A lone histidine sits on a helix of the target, a repressor protein, offering a ring for both packing and hydrogen bonding. The binder is an antibody Fv.

Target sequence: MKLNTEKIRELRLSKGFTQIEVAETIGYTNRNSYSQVETGKREPNLHRLSLLANLYEVTIDELMK

Starting antibody: VH: EVQLVQSGAEVKKPGASVKVSCKASGYTSSNHFYHWVRQAPGQGLEWIGYILPDDGITTYRRKFQGRVTMTADTSTSTVYMELSSLRSEDTAVYYCARNTDYYVFFYYLEYWGQGTLVTVSS VL: DVQVTQSPSSLSASVGDRVTITCRSSQSFTSSRRRRKASWYLHKPGKAPQLLIYENSKRASGVPDRFSGSGSGTDFTLTISSLQPEDFATYYCQQEYLLRLTFGQGTKVEIK

Computed backbone of the complex, before any changes:
Amino acid sequence: MKLNTEKIRELRLSKGFTQIEVAETIGYTNRNSYSQVETGKREPNLHRLSLLANLYEVTIDELMK
Amino acid sequence: EVQLVQSGAEVKKPGASVKVSCKASGYTSSNHFYHWVRQAPGQGLEWIGYILPDDGITTYRRKFQGRVTMTADTSTSTVYMELSSLRSEDTAVYYCARNTDYYVFFYYLEYWGQGTLVTVSS
Amino acid sequence: DVQVTQSPSSLSASVGDRVTITCRSSQSFTSSRRRRKASWYLHKPGKAPQLLIYENSKRASGVPDRFSGSGSGTDFTLTISSLQPEDFATYYCQQEYLLRLTFGQGTKVEIK
């Protein structure tokens, strides 16, 4: 399975979160780390995906395609 | 069932540090979130932060950022909370607590340790 | 960090009374898409806190059905439909936002 970057961006926007808020919330110290997730340049490990899924109120499977 | 057993009471002077341990037994794994919560005398519960032991992901309440460090030893199923630059208002009972395995609801606290009294006095 | 305020701070009630405690967080965010999840805990001196309600309204395992939770957004309510002698304690709500937890200041329930 691959990360559904389009769905992930849509979820963030629908929740009204900034990329900086999401990056800090799921434990990235570099602001660009999450923007790279949304562009497909970075794939979070399972634990960061779990945090992201919790933040967006979806399952991990819903973050994948 | 899960049991969380904490280290014993501590008496510290202002400016010192304290490190409290929390050992998990029963049904446990390294991918459970462990939270620390304290209660000062006459006060309510105050969330400090959490750690995910498997890869050390931590989140701290901003008030404690820079003074608290949470660590884990997965080989012994033990998590630790260290609080530095202690002041008298840090006198409290410190609890460790764990969420359930429900993936979406990691942040409600089902299992609690017995509490560790930390007293900061000159 | 958000602030969470419980009301009342304390109350006195008799066995059999209906007790209602409210929990409200500060409104520092304007997006209706940002919702919080609430939990309720019972705490007696000398004991660890006990989870009563999670996800706004779900009872934890072993919690009697006289305890119920309701509410959404930033406003939540715990109701004890018929107070029992073992129910005098301090009650805390806890809300989650951006994967951080905040407890209310507590509500002490005393039996007359």

Antibody residues carry the prefix VH or VL and are numbered sequentially along each chain; unprefixed residues belong to the target. Every structure here is predicted, and every binding outcome is inferred from those predictions rather than measured. Each mutant is compared with the parent sequence, the best design so far, and its mutations carry forward only if it ranks higher.

## Mutant 1

Q: VH Tyr50 grazes Thr25 and Leu51, VH Tyr107 has no steady contact, and VL Leu98 rests against Phe17. What do VH Tyr50Lys, VH Tyr107Lys and VL Leu98Ile do?

A: Predicted affinity decreases sharply, and no reliable pose emerges. Replacing two aromatic rings with positive charges may disturb loop packing, though no mutation is tested alone.

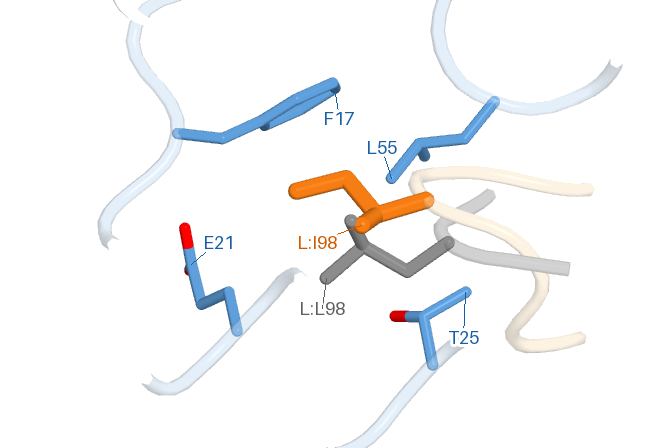
VL Leu98Ile near Phe17, Glu21, Thr25 and Leu55, with the old side chain gray, the new orange and the target blue. Throughout, dashed lines are the polar contacts of just the one model drawn; the text goes by what most predictions agree on, which may be fewer bonds.

## Mutant 2

Q: VH Ile57 contacts Leu51, VH Phe106 contacts Asn54, and VL Arg33 lies against Lys15 while hydrogen-bonding to Ser14's backbone. How do VH Ile57Met, VH Phe106Tyr and VL Arg33Leu fare?

A: The mutant ranks lower. Its placement is uncertain, but leucine cannot make arginine's side-chain hydrogen bond, which may contribute.

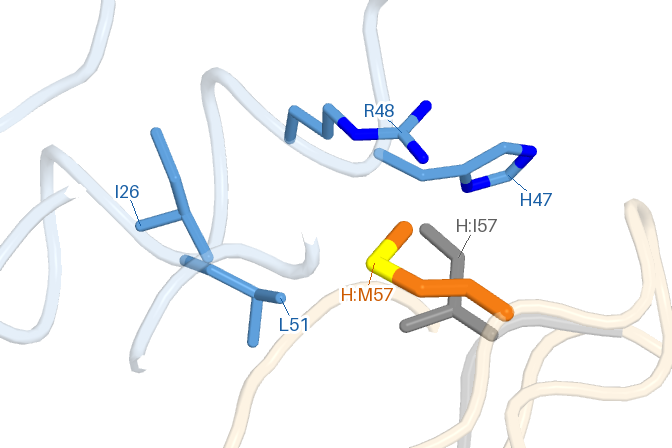
VH Ile57Met with Ile26, His47, Arg48 and Leu51.

## Mutant 3

Q: Hydrogen bonds link VH Asp54 to His47, VH Asp55 to Asn45 and His47, and the VH Tyr103 backbone to Asn54. What follows from VH Asp54Glu, VH Asp55Thr and VH Tyr103Gly?

A: Predicted affinity is about unchanged, so the parent sequence stays. The antibody shifts, and none of the new residues holds a contact. VH Phe105 and VH Tyr107 now reach Glu57, perhaps compensating.

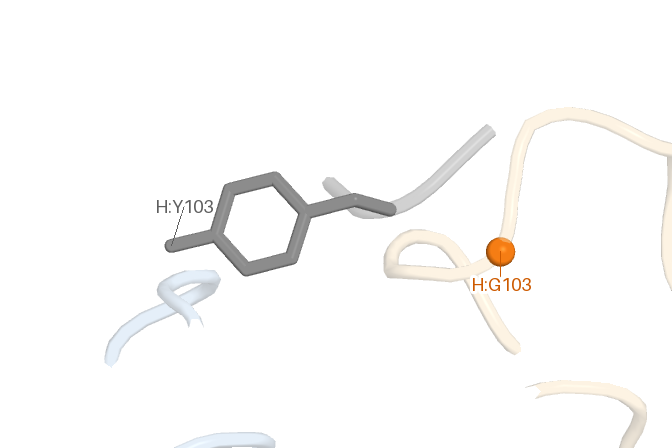
VH Tyr103Gly, with the old binder overlaid on the new pose.

## Mutant 4

Q: VH Leu52 leans on His47, VL Ser31 has no stable partner, and VL Lys37 forms a salt bridge with Glu57. What about VH Leu52Ile, VL Ser31Glu and VL Lys37Arg?

A: The combination is predicted to strengthen binding and becomes the parent sequence. VH Ile52 still meets His47, VL Arg37 keeps the salt bridge, and VL Glu31 stays unengaged. Hydrogen bonds appear from VH Tyr107 to Asn54 and from the VL Arg33 backbone to Lys15. The two conservative swaps may preserve useful chemistry while letting neighbors settle closer.

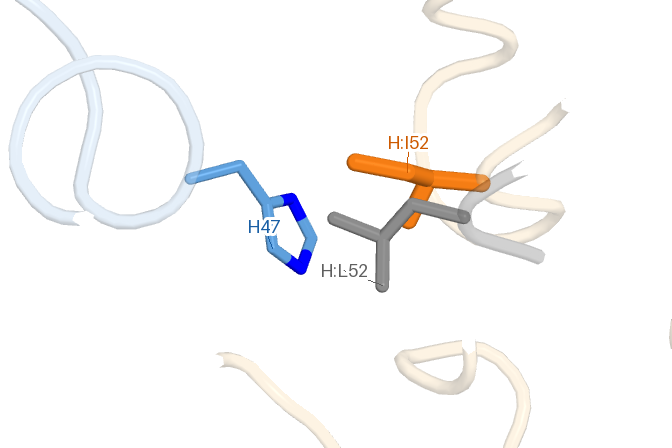
VH Leu52Ile beside His47.

## Mutant 5

Q: VH Phe33 packs against Leu51, while VH Phe106 and VL Thr30 lack steady contacts in this parent sequence. What happens with VH Phe33Leu, VH Phe106Gly and VL Thr30Leu?

A: The set is computed to be strongly unfavorable. None of the new residues engages the target, and the pose shifts, breaking hydrogen bonds from VH Asn31 to His47 and VH Asp55 to Asn45. Glycine may loosen CDR-H3, the third VH binding loop.

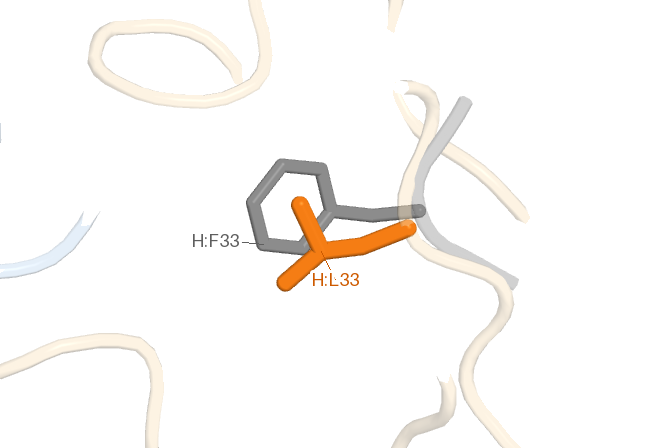
VH Phe33Leu, with the old binder overlaid on the new pose.

## Mutant 6

Q: VH Asp101 has no lasting contact, and VH Val104 brushes Ser50. VH Tyr103 touches Leu46 and His47, its backbone bonding to Ser50. How do VH Asp101Ile, VH Tyr103Arg and VH Val104Pro fare?

A: This mutant ranks far lower. VH Arg103 bonds to Val58's backbone, VH Pro104 grazes Asn54, and VH Ile101 finds no partner. Losing the aromatic packing at His47, along with the VH Asn31 hydrogen bond there, plausibly outweighs the gains.

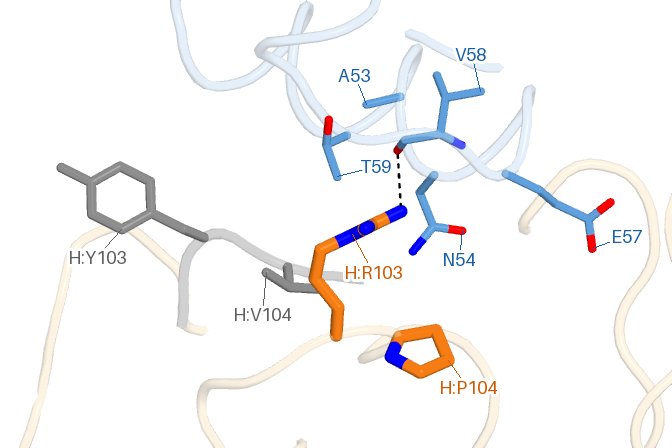
VH Tyr103Arg and VH Val104Pro near Asn54, Glu57 and Val58, with the old binder overlaid on the new pose.

## Mutant 7

Q: VH Asp54 rests against His47, VH Asp101 is unengaged, and VH Val104 skims Ser50. What do VH Asp54Glu, VH Asp101Ile and VH Val104Pro do?

A: Predicted affinity increases, and all three carry forward. VH Glu54 stays against His47, and VH Pro104 brushes Asn54. VH Ile101 packs against Ser50 and Leu51, its backbone bonding to Asn54; a nonpolar side chain probably suits this patch better than a charged one. Mutant 6 shares two of these mutations, so their value appears to depend on the residues at VH 103 or VH 54.

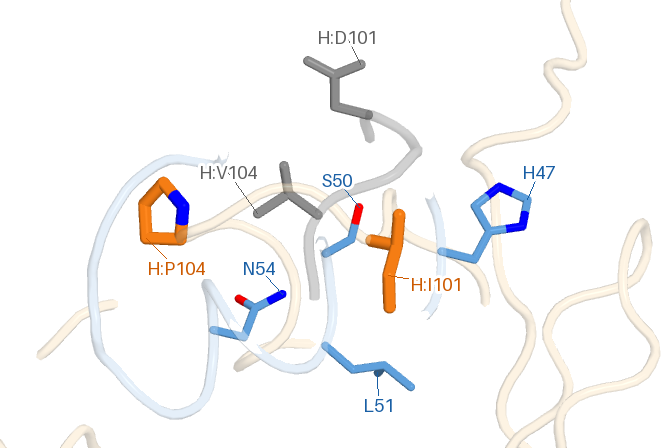
VH Asp101Ile and VH Val104Pro near His47, Ser50, Leu51 and Asn54, with the old binder overlaid on the new pose.

## Mutant 8

Q: VH Ile52 now spans His47 and Leu51, VL Ser32 grazes Ser14, and the VL Arg35 backbone bonds to Glu57. What comes of VH Ile52His, VL Ser32Gln and VL Arg35Asn?

A: They are predicted to weaken binding greatly. In a shifted pose, VH His52 keeps only His47, and neither new VL residue holds a contact. Polar histidine may suit Leu51 poorly, and losing a positive charge near Glu57 could add to the cost.

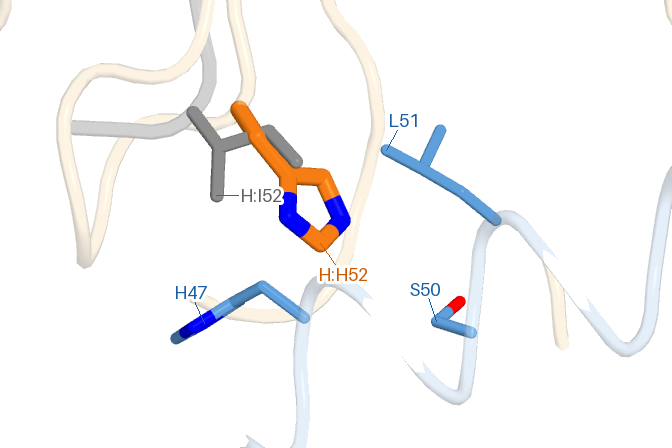
VH Ile52His with His47, Ser50 and Leu51.

## Mutant 9

Q: VH Tyr50 contacts Leu51, and the VL Arg35 backbone bonds to Glu57. VL Arg34 lies against Phe17, Leu55 and Glu57, hydrogen-bonding to the backbones of Asn54 and Leu55. What about VH Tyr50Leu, VL Arg34Ile and VL Arg35Asn?

A: Predicted affinity decreases steeply. There is no dependable pose to inspect, but isoleucine lacks arginine's reach and side-chain hydrogen-bond donors, a likely part of the loss.

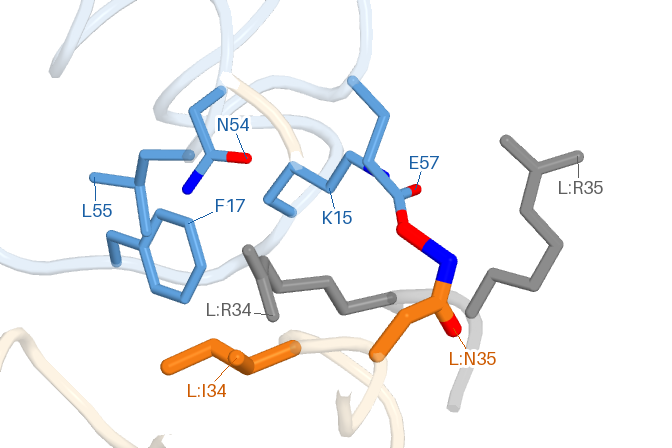
VL Arg34Ile and VL Arg35Asn with Lys15, Phe17, Asn54, Leu55 and Glu57.

## Mutant 10

Q: Neither VH Phe33 nor VL Glu31 steadily touches the target at this stage. How do VH Phe33Leu and the reversion VL Glu31Ser fare?

A: The pair is computed to be favorable and joins the parent sequence. VH Leu33 remains unengaged, VL Ser31 brushes Lys15 and Gly16, and VH Tyr107 loses its packing against Asn54. These contacts do not explain the gain. VH Phe33Leu also appears in mutant 5, where it has different companions and removes a Leu51 contact.

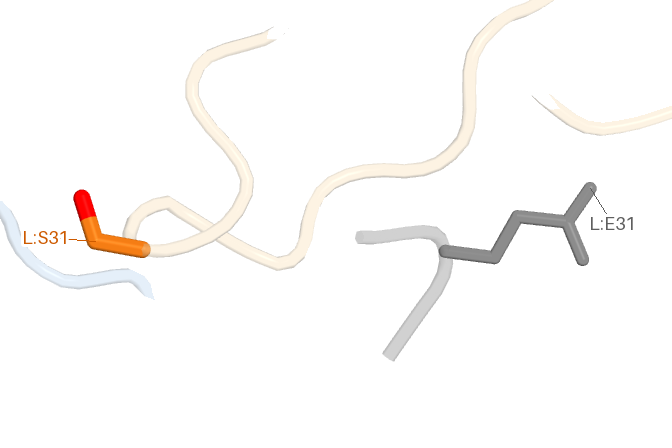
VL Glu31Ser, with the old binder overlaid on the new pose.

## Mutant 11

Q: VH Tyr103 now lies across Asn54, Glu57 and Val58, hydrogen-bonding to the first two, while VL Thr30 has no steady partner. What do VH Tyr103Arg and VL Thr30Leu do?

A: The mutant ranks much lower. VH Arg103 still contacts Glu57 and Val58 but loses Asn54 and both hydrogen bonds. VL Leu30 stays unengaged, so the missing tyrosine is the likelier cause.

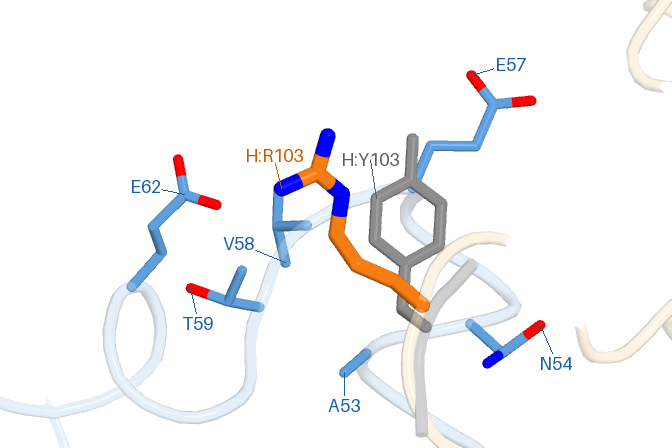
VH Tyr103Arg near Ala53, Asn54, Glu57 and Val58.

## Mutant 12

Q: VH Tyr103 holds those same contacts, VH Phe106 rests on Asn54, and VL Glu96 has no stable contact. What follows from VH Tyr103Arg, VH Phe106Gly and VL Glu96Val?

A: Together they are predicted to weaken binding. VH Arg103 only grazes Asn54, the other two find no partner, and VH Tyr107 trades its bond to Asn54's backbone for packing. Removing two rings probably leaves Asn54 less well enclosed.

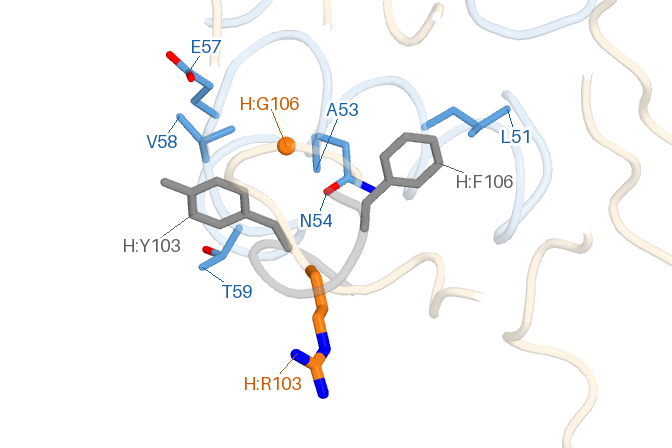
VH Tyr103Arg and VH Phe106Gly near Leu51, Asn54, Glu57 and Val58.

## Mutant 13

Q: VH Pro53, VH Thr58 and VL Thr30 all lack steady contacts. What happens with VH Pro53Met, VH Thr58Ile and VL Thr30Leu?

A: The mutant ranks about level and is not kept. VH Ile58 skims Gly27, and VH Glu54 loses its packing against His47. The mutated positions seem peripheral enough to tolerate change.

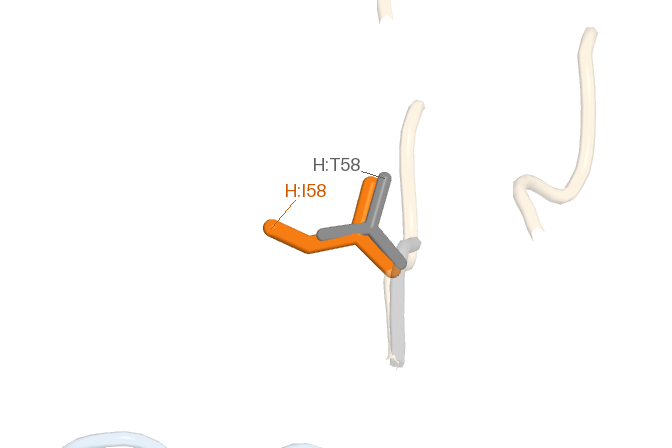
A close-up of VH Thr58Ile.

## Mutant 14

Q: What do VH Pro53Met and VL Thr30Leu, both at unengaged positions, do by themselves?

A: Predicted affinity hardly moves, and the parent sequence stays. Neither new residue engages the target, although VL Arg100 gains a salt bridge with Glu24 and VL Arg33 loses its bond to Lys15. The apparent tolerance for VL Thr30Leu further implicates VH Tyr103Arg in mutant 11.

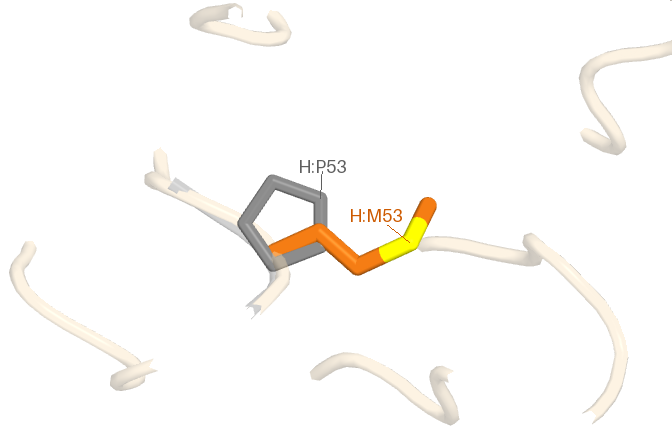
A close-up of VH Pro53Met.

## Mutant 15

Q: VH Ile52 contacts His47 and Leu51, and VH Tyr107 bonds to Asn54's backbone. VL Arg34 touches Lys15, Phe17, Leu55 and Glu57 while bonding to the backbones of Asn54 and Leu55. How do VH Ile52Leu, VH Tyr107Ala and VL Arg34Gly fare?

A: They are computed to be highly unfavorable, and the antibody cannot be placed reliably. The starting design accommodates VH Leu52, so removing the two large hydrogen-bonding side chains is the more plausible cause.

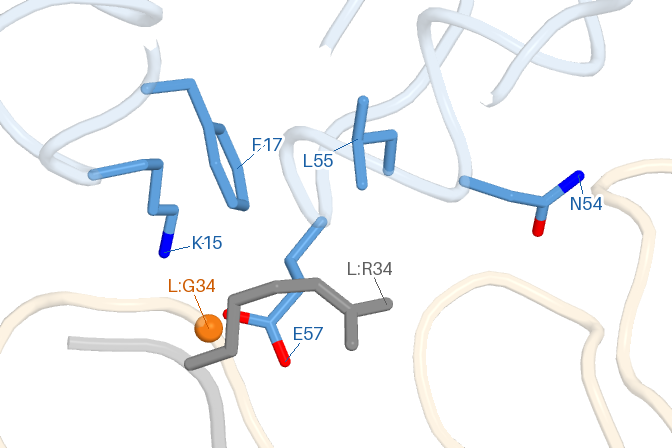
VL Arg34Gly near Lys15, Phe17, Asn54, Leu55 and Glu57, with the mutant overlaid on the earlier pose.

## What the target wants

Mutant 10 is the best design, ranking far higher than the start, with a confidently predicted interface. It carries VH Phe33Leu, VH Leu52Ile, VH Asp54Glu, VH Asp101Ile, VH Val104Pro and VL Lys37Arg.

Final sequence: VH: EVQLVQSGAEVKKPGASVKVSCKASGYTSSNHLYHWVRQAPGQGLEWIGYIIPEDGITTYRRKFQGRVTMTADTSTSTVYMELSSLRSEDTAVYYCARNTIYYPFFYYLEYWGQGTLVTVSS VL: DVQVTQSPSSLSASVGDRVTITCRSSQSFTSSRRRRRASWYLHKPGKAPQLLIYENSKRASGVPDRFSGSGSGTDFTLTISSLQPEDFATYYCQQEYLLRLTFGQGTKVEIK

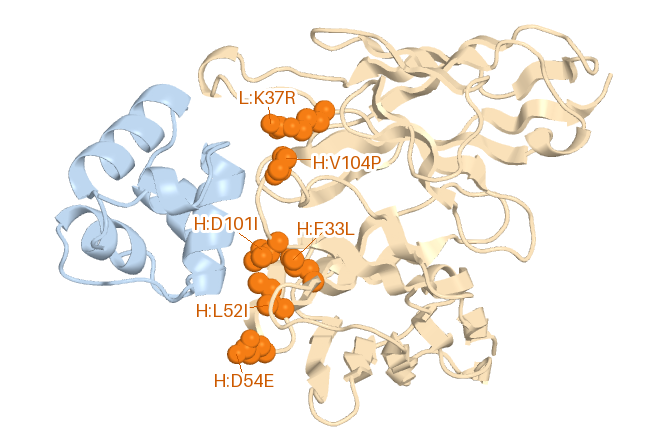
The final complex, with the target pale blue, the binder pale orange and side chains that differ from the start as orange spheres.

The predictions favor nonpolar packing over His47 and Leu51 from isoleucines at VH 52 and VH 101, bordered by hydrogen bonds to His47 from VH Asn31 and VH Asp55. Around Asn54 they favor aromatics: VH Tyr103, VH Phe106 and VH Tyr107. They also favor long, positive side chains, with VL Arg34 reaching the target's backbone and VL Arg37 pairing with Glu57, while VL Leu98 and VL Leu99 cover Phe17, Leu51 and Leu55.

Because the mutations come in groups, these individual preferences remain inferences. The predictions argue against arginine at VH 103, although glycine there is tolerated in an early, shifted pose. They also discourage stripping the rings from VH 50, VH 106 or VH 107, shortening the arginines at VL 33 to 35, and placing histidine at VH 52.